Mutating a minibinder against a bacterial DsrE/DsrF-like family protein

Our target is a bacterial DsrE/DsrF-like family protein: MKKFLVVPLMMMMYTGYAQTTDAQLRQNREYTGAVAKQKQYHAIYQLDKNDPKVIQKAIRNINNALNDPRLKGKLQIELVAFSAGTDAYLKGNEYEEALKALVGRGVIVAQCQNTLEERKIPKEQLYDFIALVPSGNGELIIRQAEGWSVVKP

Our starting minibinder is: GDEESLRKYTAEELWEQFFSLRRRRLRVKKELKANPNGDPEIRAALKRRIRVLQRLMRAYLREIRKKQ

Modelled complex:
């Protein structure tokens, strides 16, 4: 009669958490990120919230992407604001110098015109360097069709 | 400033924006007062923000007066 080696079900239940091997964990730790093989990369970031933490995070994340050694010198970014995110672009708020610095790095900072009309905000309330686009959602659609990555920070 | 873009709004709409500007200015003034010995460059930036908001508020008041 053949003896079947029965692996205890208890062993499978307990080793289910320990079935991840040291080699698998080491292989994962050795991953260093995707290789940027293209000549140019493009991203459009959408800003639709007025929470200062969200606005500051968007600016920080854009600067981090521009500083990524794999993308340095070949990344074009647009930051488009609409809905409540328009507040980041209004005069008297704390973001003017950070946004100017982004423009100095080649970032397009753009405002949805439809939001200004809906919220009854005259355009001179925006920082003077803010670009205007007819619609924020239209900008996202056009950029995505052009192969831009669409990011929500 | 450019009052042409303000002319298309009603006095009620302009008042809403005026009080929004005033609330922003009050927040900046509160921050400036809370840091009397703060970094001089940070304090100067706060004062510039106040001046910008006051200029805008005056432009809104001028246009509101034309409509009343």
């Amino acid at each position: 009669m053949k003896k079947f080696l029965v692996v205890p079900l208890m062993m499978m239940m307990y080793t289910g958490y320990a079935q991840t091997t040291d080699a698998q964990l080491r292989q994962n730790r050795e991953y260093t990120g995707a290789v940027a093989k293209q000549k140019q990369y493009h991203a459009i970031y959408q800003l639709d919230k007025n929470d200062p933490k969200v606005i500051q995070k968007a600016i920080r994340n854009i600067n981090n992407a521009l500083n990524d050694p794999r993308l340095k010198g070949k990344l074009q970014i647009e930051l488009v604001a609409f809905s409540a995110g328009t507040d980041a672009y209004l005069k008297g708020n704390e973001y003017e110098e950070a946004l100017k610095a982004l423009v100095g790095r080649g970032v397009i900072v753009a405002q949805c015109q439809n939001t200004l009309e809906e919220r009854k905000i005259p355009k001179e309330q925006l920082y003077d360097f803010i670009a205007l686009v007819p619609s924020g959602n239209g900008e996202l659609i056009i950029r995505q069709a052009e192969g831009w990555s669409v990011v929500k920070p | 400033g450019d009052e042409e873009s303000l002319r298309k709004y009603t006095a009620e709409e302009l008042w809403e924006q005026f009080f929004s500007l005033r609330r922003r200015r009050l927040r900046v003034k509160k921050e400036l007062k809370a840091n009397p010995n703060g970094d001089p460059e940070i304090r100067a930036a706060l004062k510039r923000r106040i001046r910008v908001l006051q200029r805008l508020m005056r432009a809104y008041l001028r246009e509101i007066r034309k409509k009343q």

All the structures and binding effects here are computed estimates, which only experiments could confirm.

We begin with R24W, which is predicted to diminish binding sharply. Arg24, in the binder's first helix, lies against target Leu90 and hydrogen-bonds to Gln125 and the backbone of Lys91. With tryptophan, the binder cannot be placed reliably, perhaps because a rigid ring cannot reproduce arginine's spread of hydrogen bonds.

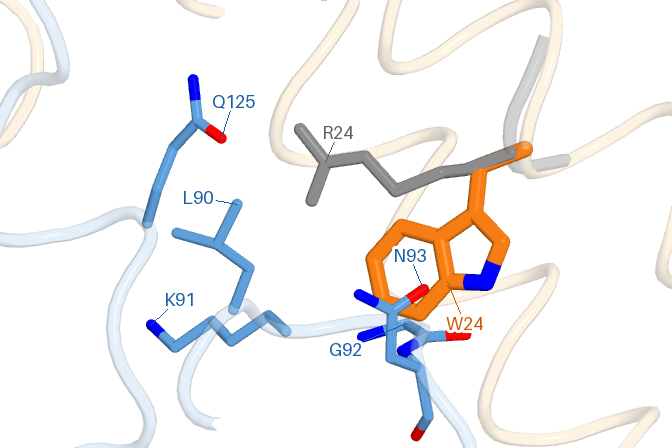
R24W is overlaid on the earlier pose, with the old side chain gray, the new one orange, and target Leu90 to Asn93 and Gln125 blue. Each close-up shows one of several predicted models, with close polar atoms joined by dashes; a bond that most other predictions lack is treated as absent in the text.

R24L, at the same position, gives a large predicted loss. Leucine's side chain can form neither of arginine's hydrogen bonds, and the binding arrangement again becomes uncertain. Hydrophobic contact alone seems insufficient here.

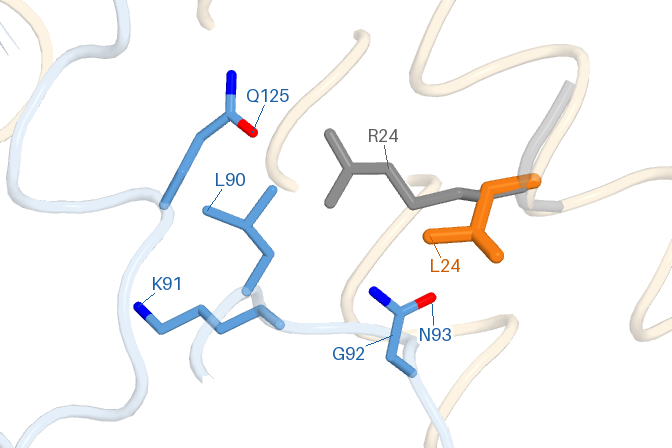
R24L is overlaid on the earlier pose near target Leu90, Lys91 and Gln125.

Next comes E13K, which is predicted to diminish binding. Glu13, in the binder's first helix, rests against target Lys120. The mutation brings like charges together, which may explain why the variant finds no clear position on the target.

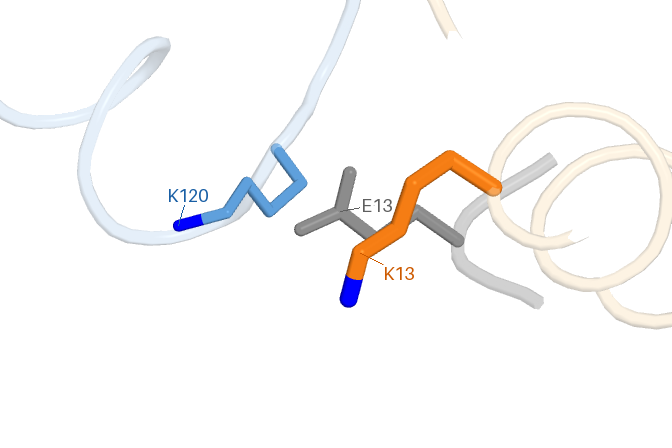
E13K is shown beside target Lys120.

With Y9E, we see a predicted loss. Tyr9, in the binder's opening loop, lies against target Lys120 and Pro122. Glutamate leaves the complex poorly defined, suggesting that a ring against these side chains is worth more than a charge complementary to the lysine.

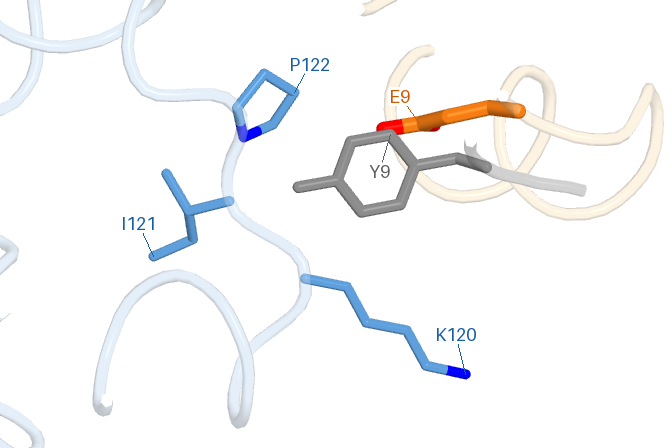
Y9E appears with target Lys120, Ile121 and Pro122.

D2S+R49E is predicted to diminish binding greatly. Binder Asp2, in the opening loop, only grazes target Glu124. Binder Arg49, in the second helix, hydrogen-bonds to the target backbone at Gly92 and Asn93 and forms a salt bridge with Glu94. The variant has no dependable placement. Repulsion from Glu94 is plausible, though we cannot separate the two mutations.

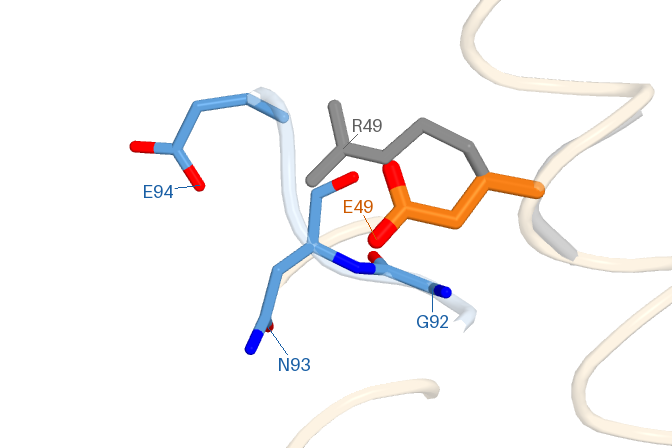
R49E is overlaid on the earlier pose beside target Gly92, Asn93 and Glu94.

For V28G+L56E, the result is a large predicted loss. Val28, in the binder's first helix, brushes target Gly92, while Leu56, in its second, leans on target Lys91. Afterwards the docking is unclear. Glycine may loosen the helix, and glutamate may spoil hydrophobic contact with the lysine's carbon chain.

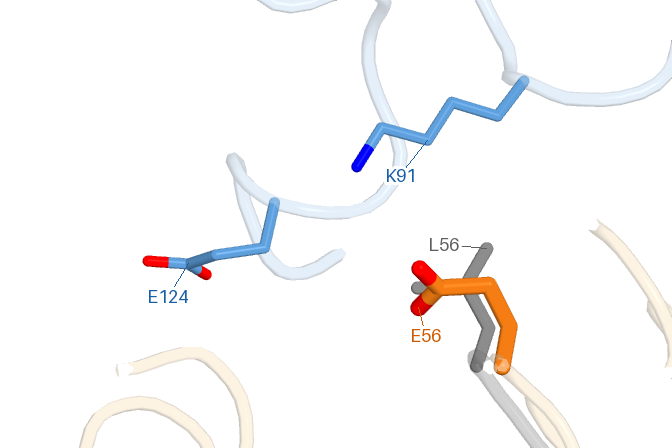
L56E is shown with target Lys91 and Glu124.

D2E+L21I leaves predicted binding essentially unchanged. In the binder, Glu2 meets target Glu124 more fully than aspartate does, and Ile21, in the first helix, firms up a faint contact with target Gln125. More contact need not mean a better design, and we keep the starting sequence.

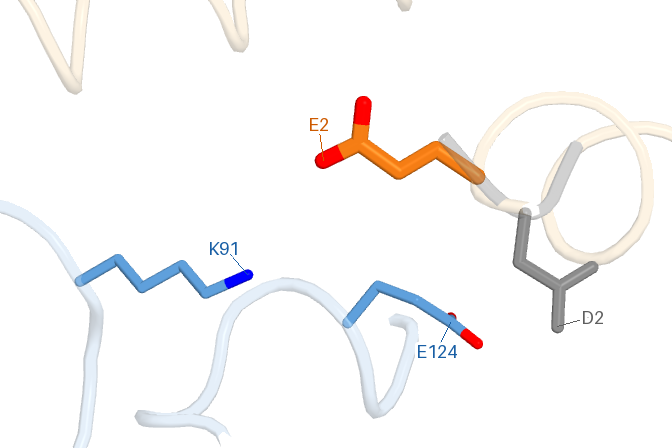
D2E appears with target Lys91 and Glu124.

Y9W+R49Q produces a predicted loss. Tryptophan enlarges the binder ring facing target Lys120 and Pro122, while glutamine removes the charge that pairs with target Glu94. Either could account for the variant's uncertain placement.

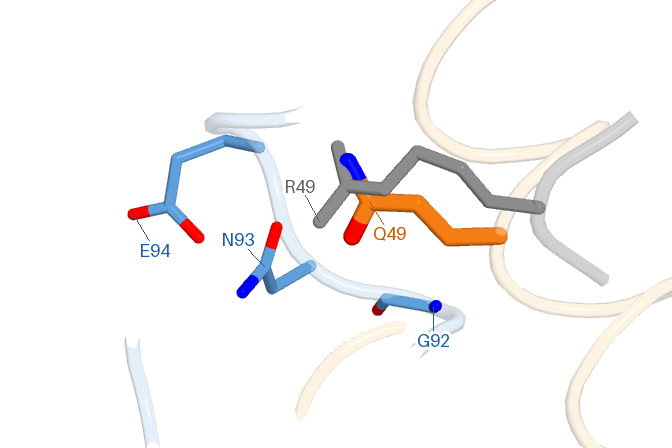
R49Q is shown near target Gly92, Asn93 and Glu94.

Now take S5W, which is predicted to boost binding greatly. Ser5, in the binder's opening loop, hydrogen-bonds to target Glu124. Tryptophan instead lies against both Glu124 and Pro122. Its broad ring probably suits the proline's nonpolar surface, outweighing the lost hydrogen bond and the reduced contacts of binder Leu6 with target Pro122 and binder Leu56 with target Lys91. This becomes the best design so far, and we build on it.

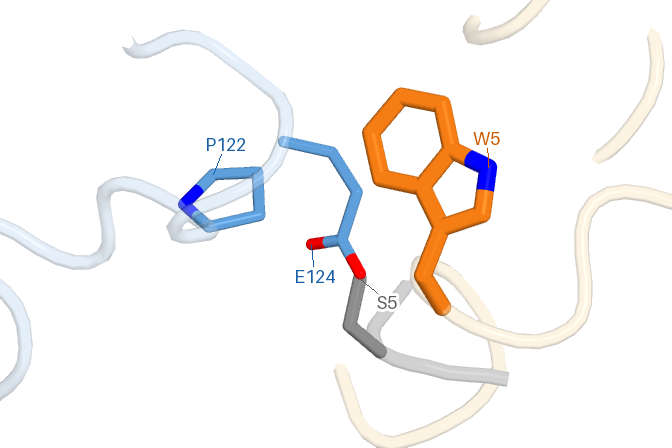
S5W is shown beside target Pro122 and Glu124.

On that background, L53N brings a steep predicted loss. Leu53, in the binder's second helix, covers target Gly92, and with asparagine no reliable complex emerges. Glycine leaves its backbone accessible, and a shorter, polar side chain probably covers it less well.

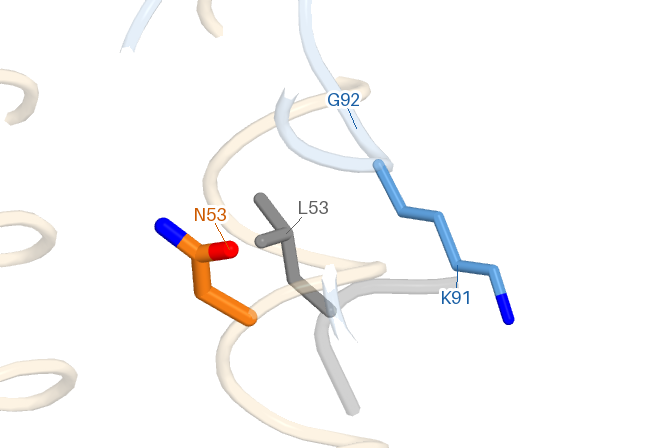
L53N appears with target Lys91 and Gly92.

W5H+Y60T is predicted to diminish binding. Histidine still meets target Pro122 and Glu124, though with a smaller ring. In the binder's second helix, threonine loses Tyr60's hydrogen bond to target Gln125. Binder Gln17 also trades its hydrogen bonds to target Arg119 and Gln125 for one to the Lys120 backbone, and both it and binder Leu6 gain contact with Pro122. Either mutation could be responsible.

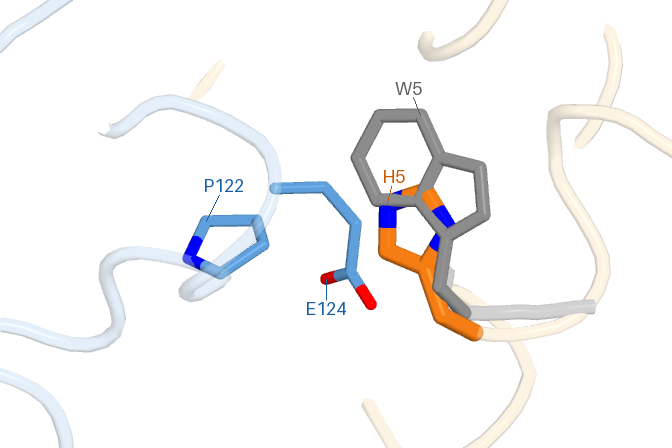
W5H is shown beside target Pro122 and Glu124.

A large predicted loss follows from R27A. Neither arginine nor alanine at this site in the binder's first helix touches the target consistently. Yet target Lys120 loses its contacts with binder Tyr9 and Glu13, including a salt bridge to the latter, while binder Gln17 gains contact with target Pro122. Arg27 may support the binder's shape, but direct contacts do not explain the result.

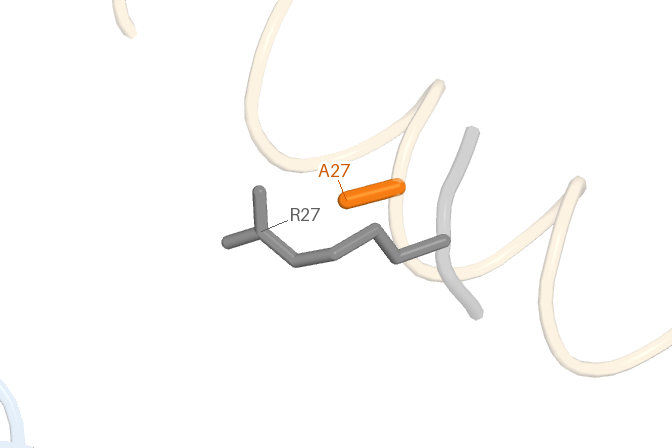
R27A is shown with no target residue close enough to draw.

Y9W+R49F is predicted to diminish binding severely, compared with the best design so far. Phenylalanine cannot supply arginine's hydrogen bond to target Gly92 or its salt bridge with Glu94, and tryptophan may fit differently against target Lys120 and Pro122. The docking is unresolved, as is each mutation's share of the loss.

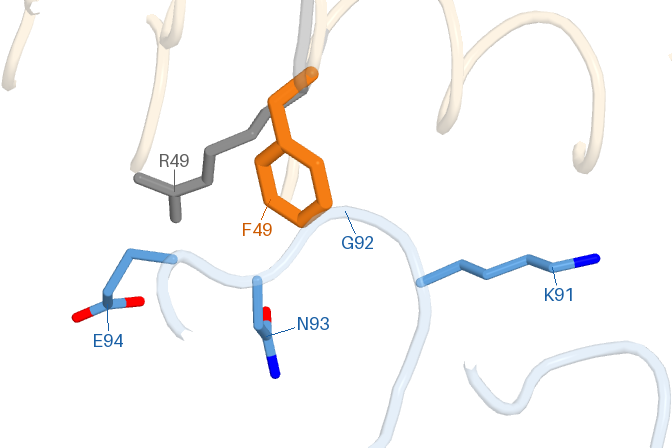
R49F is overlaid on the earlier pose near target Lys91 to Glu94.

L56M gives a predicted loss. Binder Leu56 now only skims target Lys91, whereas methionine settles against target Gln125. The contacts offer no clear reason for the loss, although holding a more flexible side chain still may carry a cost.

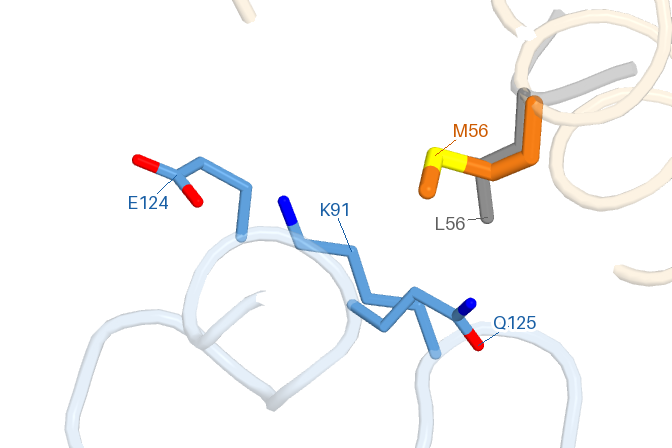
L56M appears with target Lys91, Glu124 and Gln125.

With Q17M, the predicted loss is large. Gln17, in the binder's first helix, hydrogen-bonds to target Gln125 and the backbone of Arg119. Methionine is similar in size but lacks the amide, and the binder's position becomes uncertain, so those polar links probably matter.

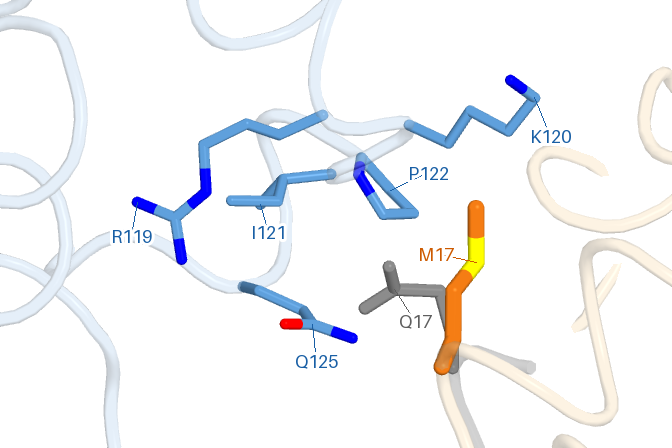
Q17M is shown with target Arg119 to Pro122 and Gln125.

R49Y, on its own, is predicted to diminish binding sharply. Tyrosine can hydrogen-bond, but it cannot replace arginine's salt bridge with target Glu94, and no trustworthy placement results. Like the glutamate, glutamine and phenylalanine variants, this suggests that the target loop prefers a long, positive partner.

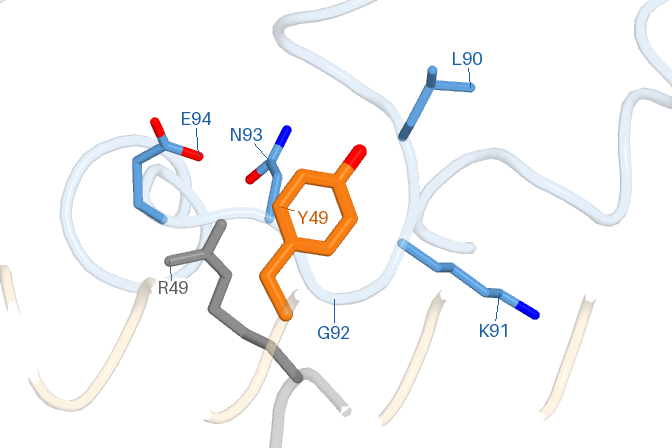
R49Y appears beside target Leu90 to Glu94.

A45R+L46I yields a predicted gain. Both sites lie in the binder's second helix, and neither original residue holds a contact with the target. Arg45 just reaches target Glu97, while Ile46 stays out of contact. Binder Leu56 regains its contact with target Lys91, and binder Arg49 no longer lies against target Asn93. Charge attraction or a subtle shift of the helix could help, but neither mutation is tested alone. We keep both.

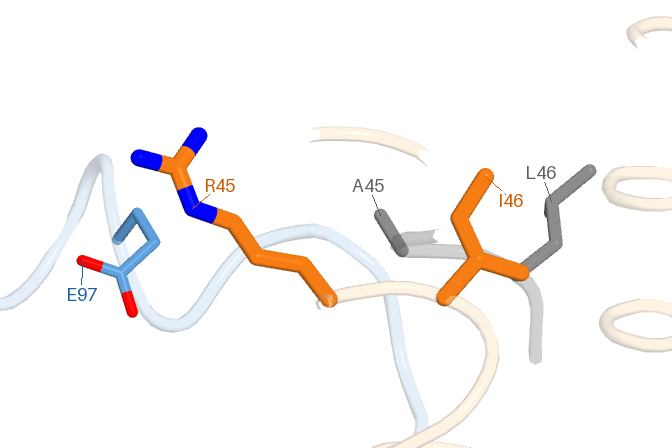
A45R+L46I is shown with target Glu97.

The best design overall carries S5W+A45R+L46I, with a confidently modelled interface and a large predicted gain over the start: GDEEWLRKYTAEELWEQFFSLRRRRLRVKKELKANPNGDPEIRARIKRRIRVLQRLMRAYLREIRKKQ

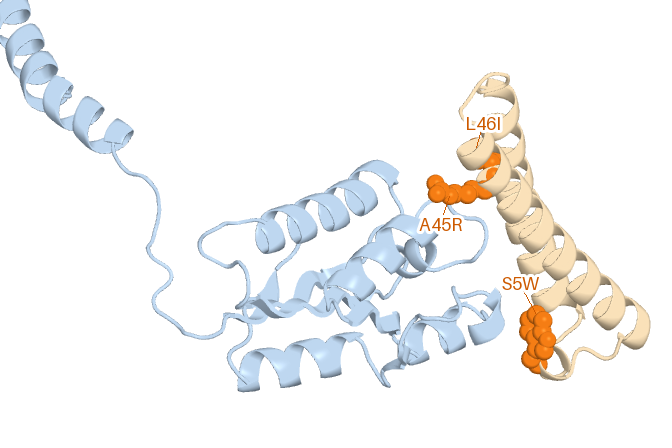
The final complex shows the target in pale blue and the binder in pale orange, with side chains that differ from the start as orange spheres.

So what does this target want? Along its stretch from Arg119 to Gln125, the predictions favor a broad aromatic ring at binder position 5, tyrosine at 9, a negative charge at 13 and a hydrogen-bonding amide at 17. Binder Tyr60 adds a hydrogen bond, though its own contribution is not isolated. Along the target loop from Leu90 to Glu94, they favor binder arginines at 24 and 49, which reach the backbone, and hydrophobic side chains at 53 and 56, beside the untested Val52.

The predictions also favor keeping binder Arg27 and the pair Arg45 and Ile46, despite their having little or no direct contact. They argue against reversing the interface charges, exchanging the hydrogen-bonding side chains at 17, 24 and 49 for hydrophobic or aromatic ones, and making the binder's hydrophobic contacts polar.